Substitutions in a nanobody against a Bacteroidota VOC family protein

The starting design is a nanobody (VHH) that sits against two helices of its target, a VOC family protein from Bacteroidota, using both its CDR loops and its framework. All structures and outcomes here are model predictions, and none comes from an experiment.

Target sequence: MSWNHSINWFEIPALNLERAFNFYNIVLGGHVRKGTFGNGDLVLFDVPFSTGEAVGGAIVVRPDLKPTTEGPVIYINTFDNIDECINRVSVAGGKVIVDKIDLGKFGYSAIIIDSEGNKIGLHQNTK

Starting nanobody: QVQLQESGGGLVQPGGSLRLSCAASGRTGRPIISSWFRQAPGKEREFVAVADLSPGFLFYADSVQGRFTVSRDDAKNTVYLQMNSLKPEDTAVYYCAIGVKLRGGKYDVYWGQGTQVTVSS

Structure prediction before any mutation:
């Protein structure tokens, strides 16, 4: 059995769940959906996980989990569309703070501030 | 400095229609991506619609889906928001943003100053 994923789940805090949904839906060109967990609403990253091999995550509103630029940075998979994603950030209500960087064999990355105030990475593999 | 100016707002009865226009007050390039937001009194600015023509992405907020349509006139470098079946809840100041592609594939983004839409009998 191989250790194929270094994380199993991630959460991105939001102050306004609808605003965050619209932001990521615009920036990623889809790939998020509204959902529930228990009685609470959240936004799910809509990845194919039928085998349990895809890593999912959510955008959540919790009193003790605040948007920040001062912590771990999650790099969101942009497939082969990082340029389109970067170009949508501003019109979606966010800000690009580090423009696209060519990482050679590791692909491309950028750093943004999302609609909620989080520092978020964007990444595209070249492989 | 270039800014966008929205027009076409006003007072309309419930069920009525308006078409908002968004054109630059100075010189801009051809719009490639456009978006509309709105802000009602005492509420945060909320997303309404976005159209990205390269590579072709169109998305509307749930509250306006089926009633609002974005379009553009490339000859006039103008984008439009057609608002049909208007409701009192649509009362807000409407803002547009336009992204214009620069050399090197980056966008320059311009925001409008807003136009009032009031839906009341």
């Amino acid at each position: 059995m191989s250790w194929n994923h270094s994380i199993n789940w991630f959460e991105i805090p939001a102050l306004n769940l609808e605003r965050a949904f619209n932001f990521y839906n615009i920036v990623l060109g889809g790939h998020v959906r509204k959902g529930t967990f228990g009685n609470g609403d959240l936004v799910l990253f809509d990845v194919p996980f039928s085998t349990g091999e895809a890593v999912g995550g959510a955008i959540v509103v919790r009193p003790d989990l605040k948007p920040t630029t001062e912590g771990p940075v999650i790099y969101i998979n942009t497939f082969d569309n990082i340029d389109e994603c970067i170009n949508r950030v501003s019109v979606a209500g966010g800000k690009v703070i580090v423009d696209k960087i060519d990482l050679g064999k590791f692909g491309y990355s950028a750093i943004i501030i999302d609609s909620e105030g989080n520092k978020i990475g964007l990444h595209q593999n070249t492989k | 400095q270039v800014q966008l100016q929205e027009s076409g707002g006003g007072l309309v009865q419930p069920g009525g229609s308006l078409r908002l226009s968004c054109a630059a007050s100075g010189r801009t390039g051809r719009p490639i991506i456009s978006s509309w937001f709105r802000q009602a009194p005492g509420k945060e600015r909320e997303f309404v619609a976005v159209a990205d023509l390269s590579p072709g992405f169109l998305f509307y907020a749930d509250s306006v889906q089926g009633r609002f349509t974005v379009s553009r006139d490339d000859a006039k470098n103008t984008v439009y928001l057609q608002m049909n079946s208007l409701k009192p809840e649509d009362t807000a100041v409407y803002y547009c943003a336009i992204g214009v592609k620069l050399r090197g594939g980056k966008y320059d983004v311009y925001w409008g100053q807003g136009t009032q839409v009031t839906v009341s009998s």

Numbering runs sequentially along each chain and follows no antibody scheme. The binder's F47, V50, F57 and F59 gather around target I26 on one helix. On the other, binder I33, S35 and V109 meet target V91, with binder P55 against target E84 and binder Y107 against target N87. Salt bridges join binder E44, D52, D62 and K106 to target R19, R88, K34 and D99, respectively. Each variant is made from the incumbent, the best design so far, and compared with it.

1. Is the F57D variant predicted to bind better or worse than the incumbent? Far worse. In CDR2, F57 lies against target I26, G29 and R88, and with aspartate the model cannot place the binder reliably. A carboxylate might seem a good partner for R88, but it probably cannot replace a ring that covers nonpolar surface. The starting design stays.

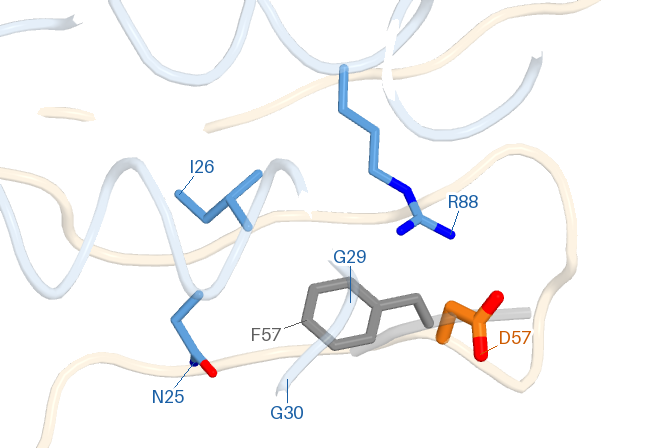
F57D, laid onto the earlier design's pose near target I26, G29 and R88, with the old side chain gray, the new one orange and target residues blue. Here and below, any dashes link polar atoms that lie close in one sampled model; only those that persist from model to model count as bonds in the text.

2. Would K106N make predicted binding weaker or stronger? Weaker, most likely. K106 in CDR3 forms a salt bridge with target D99, which the shorter, neutral asparagine cannot do, and the variant has no dependable pose. Positive charge near D99 may help to anchor this loop. Lysine is kept.

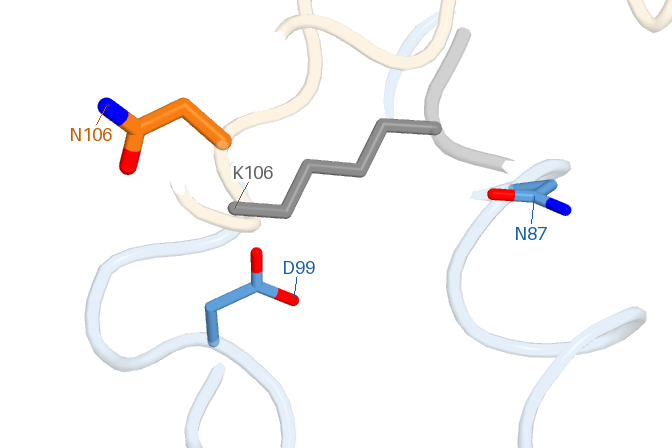
K106N, laid onto the earlier design's pose, with target N87 and D99.

3. Is F57T+K106Y likely to gain or lose predicted affinity? It is likely to lose a great deal. The pair removes both the ring beside target I26 and the charge facing target D99, and no convincing complex emerges. Each position has already proved sensitive, but their shares in this loss cannot be separated. Neither substitution is retained.

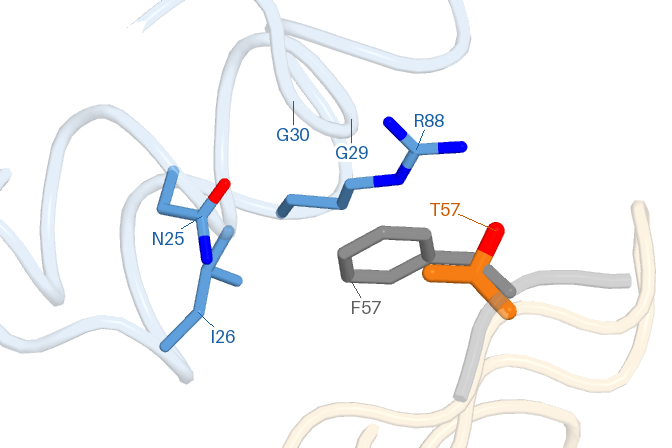
F57T with target N25, I26, G29, G30 and R88.

4. What would you expect from F57W+G105R? Expect weaker binding, likely. Tryptophan enlarges the ring lying on target I26, G29 and R88, while arginine replaces a CDR3 glycine that only grazes target N87. Crowding or lost backbone flexibility could be responsible, but the pose is too uncertain to tell. The incumbent stands.

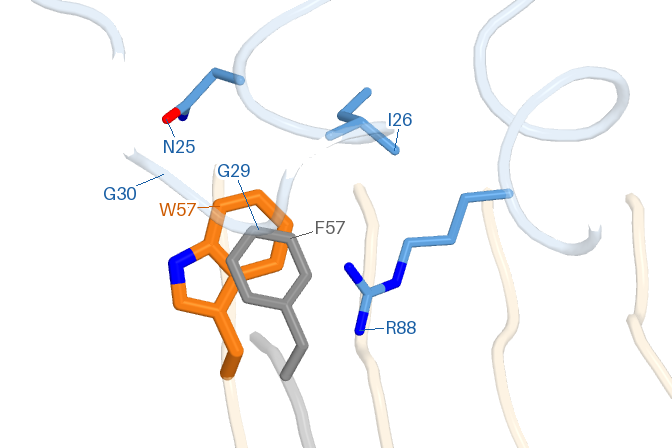
F57W with target N25, I26, G29, G30 and R88.

5. Is P55T+Y107R predicted to bind better or worse than the incumbent? Far better. In CDR2, T55 keeps proline's contact with target E84 and adds a hydrogen bond to target R88. In CDR3, tyrosine simply rested on target N87, whereas R107 forms salt bridges with target D83 and D99, lies along I86 and N87, and hydrogen-bonds to N87. A long, positive side chain appears well suited to this acidic patch, although neither substitution is tested alone. Both are carried forward in the new incumbent.

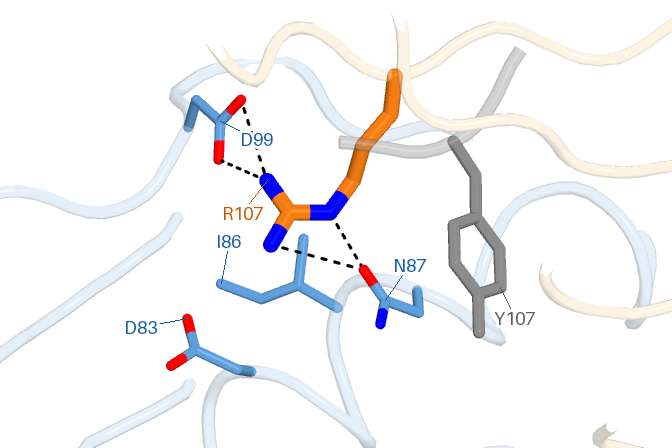
Y107R with target D83, I86, N87 and D99.

6. Would I32Y+F59Q make predicted binding weaker or stronger? Weaker, most likely. In CDR1, Y32 keeps isoleucine's contact with target N87 and adds a hydrogen bond to its backbone. In CDR2, F59 spread across target F21, N22, N25 and I26, but glutamine reaches only N25, to which it hydrogen-bonds. Binder R107 also loses its salt bridge with target D83. The new bonds apparently do not repay these losses, and the pair is dropped.

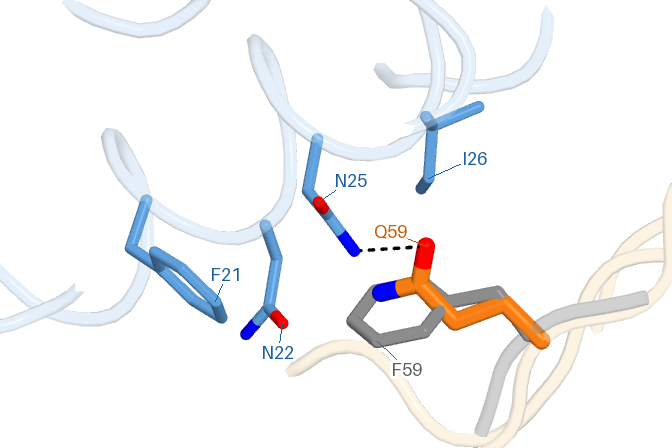
F59Q with target F21, N22, N25 and I26.

7. Is I98F likely to gain or lose predicted affinity? Likely neither; it probably holds. This CDR3 residue only brushes target V91, whether it is isoleucine or phenylalanine, so the larger side chain seems to find nothing more to cover. The incumbent keeps I98.

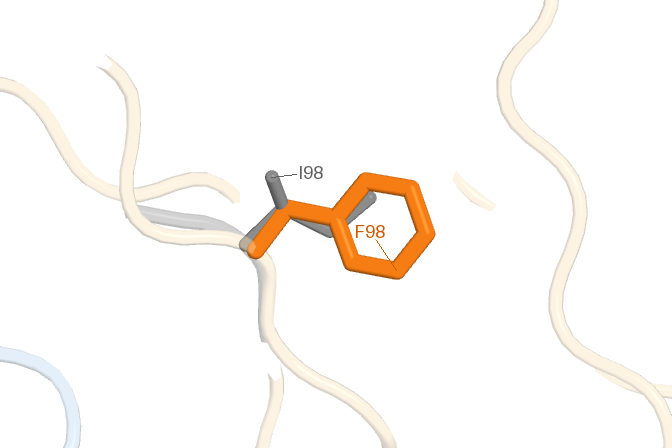
I98F, with no target residue close enough to be drawn.

8. What would you expect from F57W+V109I? Expect weaker binding, likely. W57 meets the same target residues as phenylalanine, I26, G29 and R88, and I109 in CDR3 extends valine's contact with target S90 to V91. Elsewhere, however, binder S35 and T55 lose their hydrogen bonds to target V91 and R88, and binder F37 leaves target A92. Added bulk at either site may keep the binder from seating closely. Neither change is kept.

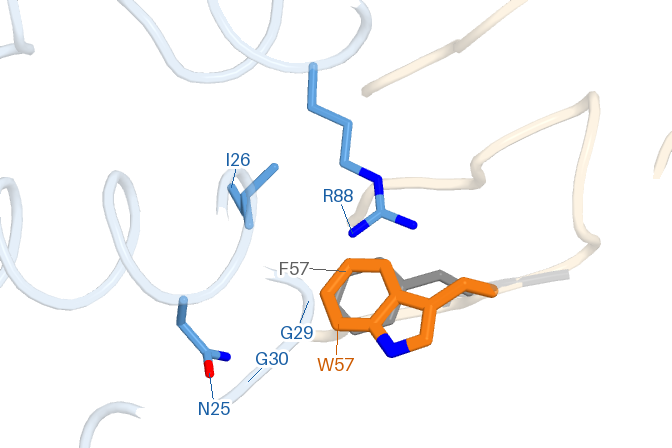
F57W with target N25, I26, G29, G30 and R88.

9. Is F57I+F59W predicted to bind better or worse than the incumbent? Worse. I57 makes no lasting contact, and W59 leaves target F21, N22 and N25 to take over F57's former site on I26, G29 and R88. The hydrogen bonds from binder S35 and T55 disappear too. One large ring seems unable to do the work of two neighboring phenylalanines, and both remain in the incumbent.

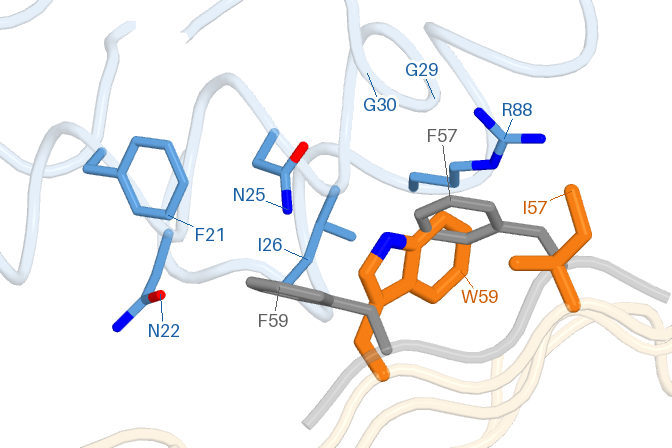
F57I+F59W with target F21, N22, N25, I26, G29 and R88.

10. Would I33E+A97H make predicted binding weaker or stronger? Much weaker, most likely. I33 in CDR1 lies against target R88 and V91, A97 in CDR3 sits at the edge of V91, and the variant has no trustworthy pose. Burying a charge or a bulky polar ring beside that nonpolar valine is plausibly costly, though either change could dominate. Both are discarded.

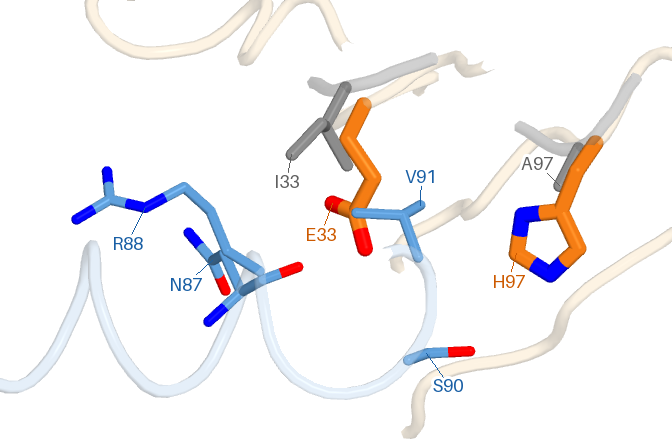
I33E+A97H with target N87, R88, S90 and V91.

11. Is I32Y+V109S likely to gain or lose predicted affinity? Likely neither; it stays about level. Y32 again adds a hydrogen bond to the backbone of target N87, while S109 has only a glancing contact with target S90, where valine sat snugly. The effects may be small or may cancel. Since I32Y is tolerated here, F59Q becomes the likelier cause of the loss in variant 6. The incumbent is unchanged.

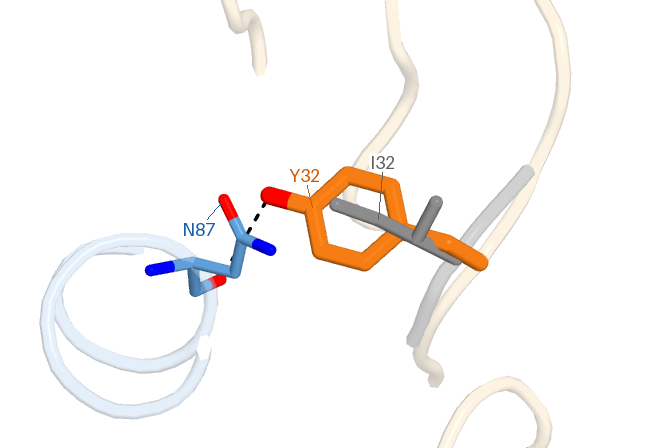
I32Y with target N87.

12. What would you expect from D52E+F59S? Expect weaker binding, likely. E52 in CDR2 preserves aspartate's salt bridge with target R88, but S59 trades the ring's broad coverage for a hydrogen bond to target N25. Binder T55 also loses its contacts with target E84 and R88, and binder F57 slips off R88. Either the missing ring or the longer acid could be unsettling CDR2. The pair is set aside.

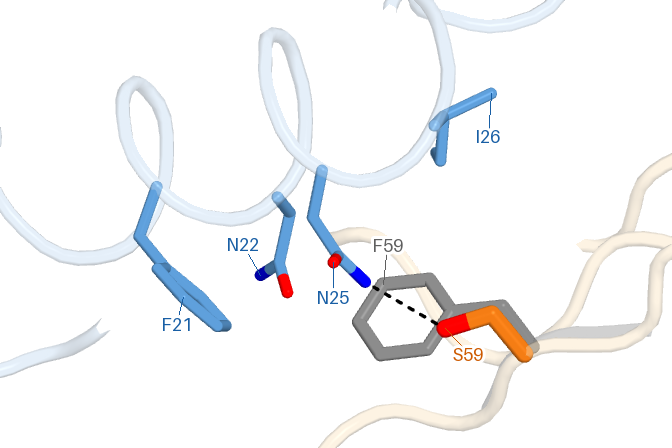
F59S with target F21, N22, N25 and I26.

13. Is T55N+F57V predicted to bind better or worse than the incumbent? Far worse. N55 merely skims target E84 and R88, without threonine's hydrogen bond, and V57 holds none of the ring's contacts. Binder F59 shifts from target N22 toward G29, as if drawn into the vacancy. As with isoleucine, being nonpolar appears insufficient at position 57, though T55N may share in the loss. T55 and F57 stay.

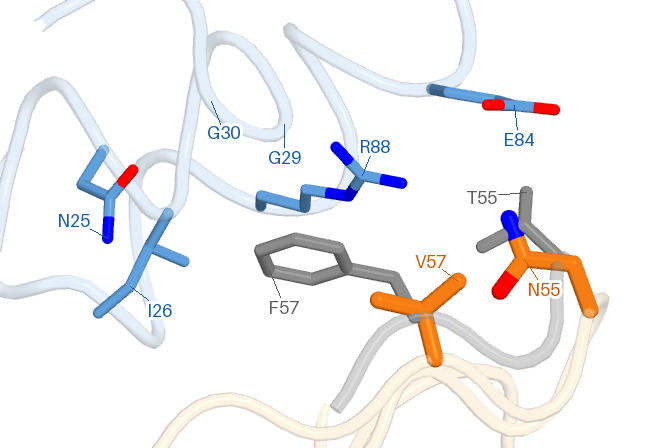
T55N+F57V with target I26, G29, E84 and R88.

14. Would I32L+I33V make predicted binding weaker or stronger? Stronger, most likely. L32 touches target N87 more lightly than isoleucine did, and V33 keeps target V91 while giving up R88. The contacts thin out, so they do not explain the gain, and neither substitution can be credited alone. Both enter the new incumbent.

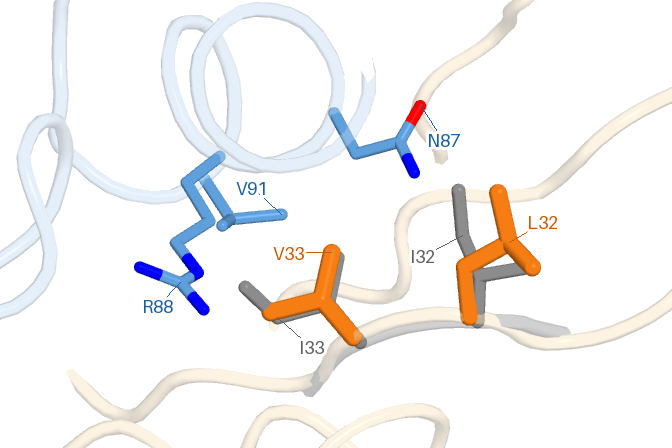
I32L+I33V with target N87, R88 and V91.

15. Is V109A likely to gain or lose predicted affinity? It is likely to gain. Although smaller, alanine contacts both target S90 and V91, where valine reached only S90. Its CDR3 neighbors engage as well: K106 settles against target V96, R107 gains a backbone hydrogen bond with target D99, and D108 hydrogen-bonds to target S90. A methyl group may let the loop sit closer while keeping a nonpolar contact, which would fit the lack of gain in the isoleucine and serine variants. This becomes the incumbent.

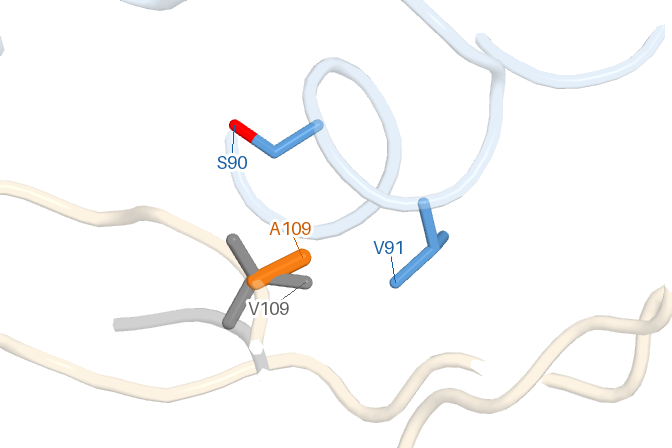
V109A with target S90 and V91.

16. What would you expect from D52W+F59Y? Expect much weaker binding, likely. Tryptophan replaces the salt bridge to target R88 with a bulky neutral group, and tyrosine adds a hydroxyl to the ring on target N22, N25 and I26. The model finds no settled placement. D52W is the more drastic change chemically, but it is not isolated. Neither is carried forward.

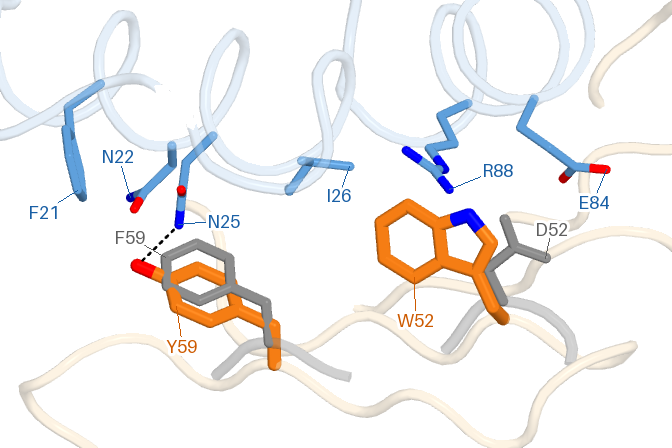
D52W+F59Y with target N22, N25, I26 and R88.

17. Is F59D predicted to bind better or worse than the incumbent? Worse. Like glutamine and serine, aspartate hydrogen-bonds to target N25 but abandons N22 and I26. Binder F57 also loses target I26, and binder D62 moves away from both its salt bridge with target K34 and the like-charged target E18. New contacts from binder E44 to target N16 and binder A97 to target V91 do not appear to compensate. This lone substitution suggests that the ring's coverage is worth more than the hydrogen bond, and F59 stays.

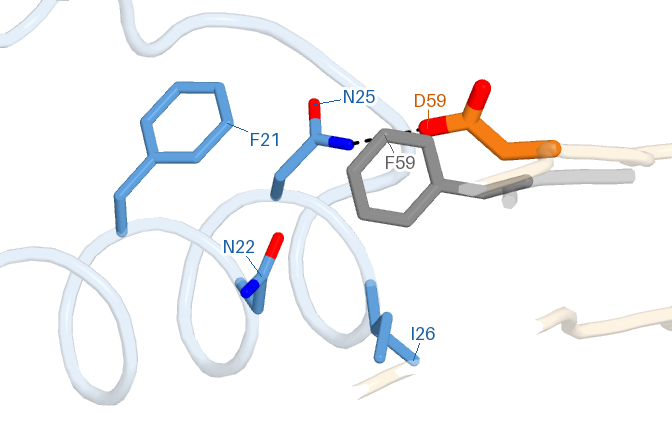
F59D with target F21, N22, N25 and I26.

The best design overall is variant 15, which carries I32L+I33V+P55T+Y107R+V109A. It has a confidently modelled interface and is predicted to bind far better than the starting design.

Final nanobody: QVQLQESGGGLVQPGGSLRLSCAASGRTGRPLVSSWFRQAPGKEREFVAVADLSTGFLFYADSVQGRFTVSRDDAKNTVYLQMNSLKPEDTAVYYCAIGVKLRGGKRDAYWGQGTQVTVSS

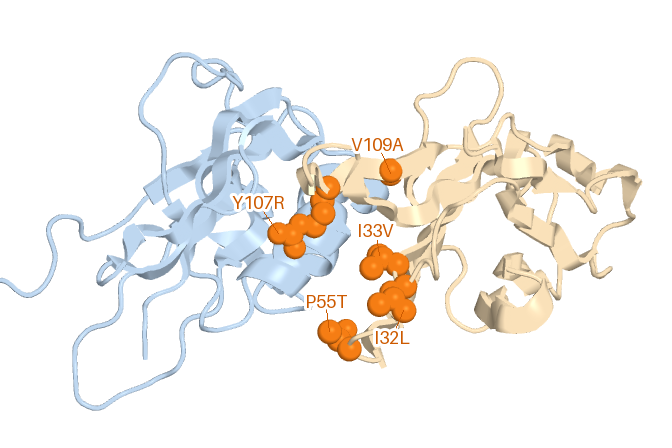
The whole final complex, with the target pale blue, the binder pale orange and the side chains that differ from the start as orange spheres.

Around target I26, the predictions favor phenylalanine at both binder positions 57 and 59, alongside F47 and V50. Every variant that replaces either ring fares worse, whether with a polar, aliphatic or larger aromatic residue, though most carry a second change.

On the other helix, they favor matched polar partners: aspartate at binder 52 and threonine at 55 for target R88, and arginine at 107 between target D83 and D99. Lysine is preferred at binder 106, although it ends up against target V96 without its original salt bridge. Near target S90 and V91, they favor compact nonpolar residues, valine at binder 33 and alanine at 109, with binder S35 bonded to the backbone of V91. Binder positions 32 and 98 appear more tolerant, and the salt bridges from binder E44 and D62 to target R19 and K34 persist but are never tested directly.

The modelled results argue against trading an aromatic ring for a hydrogen bond to target N25, removing the acid that faces target R88, or crowding target V91 with charged or bulky groups.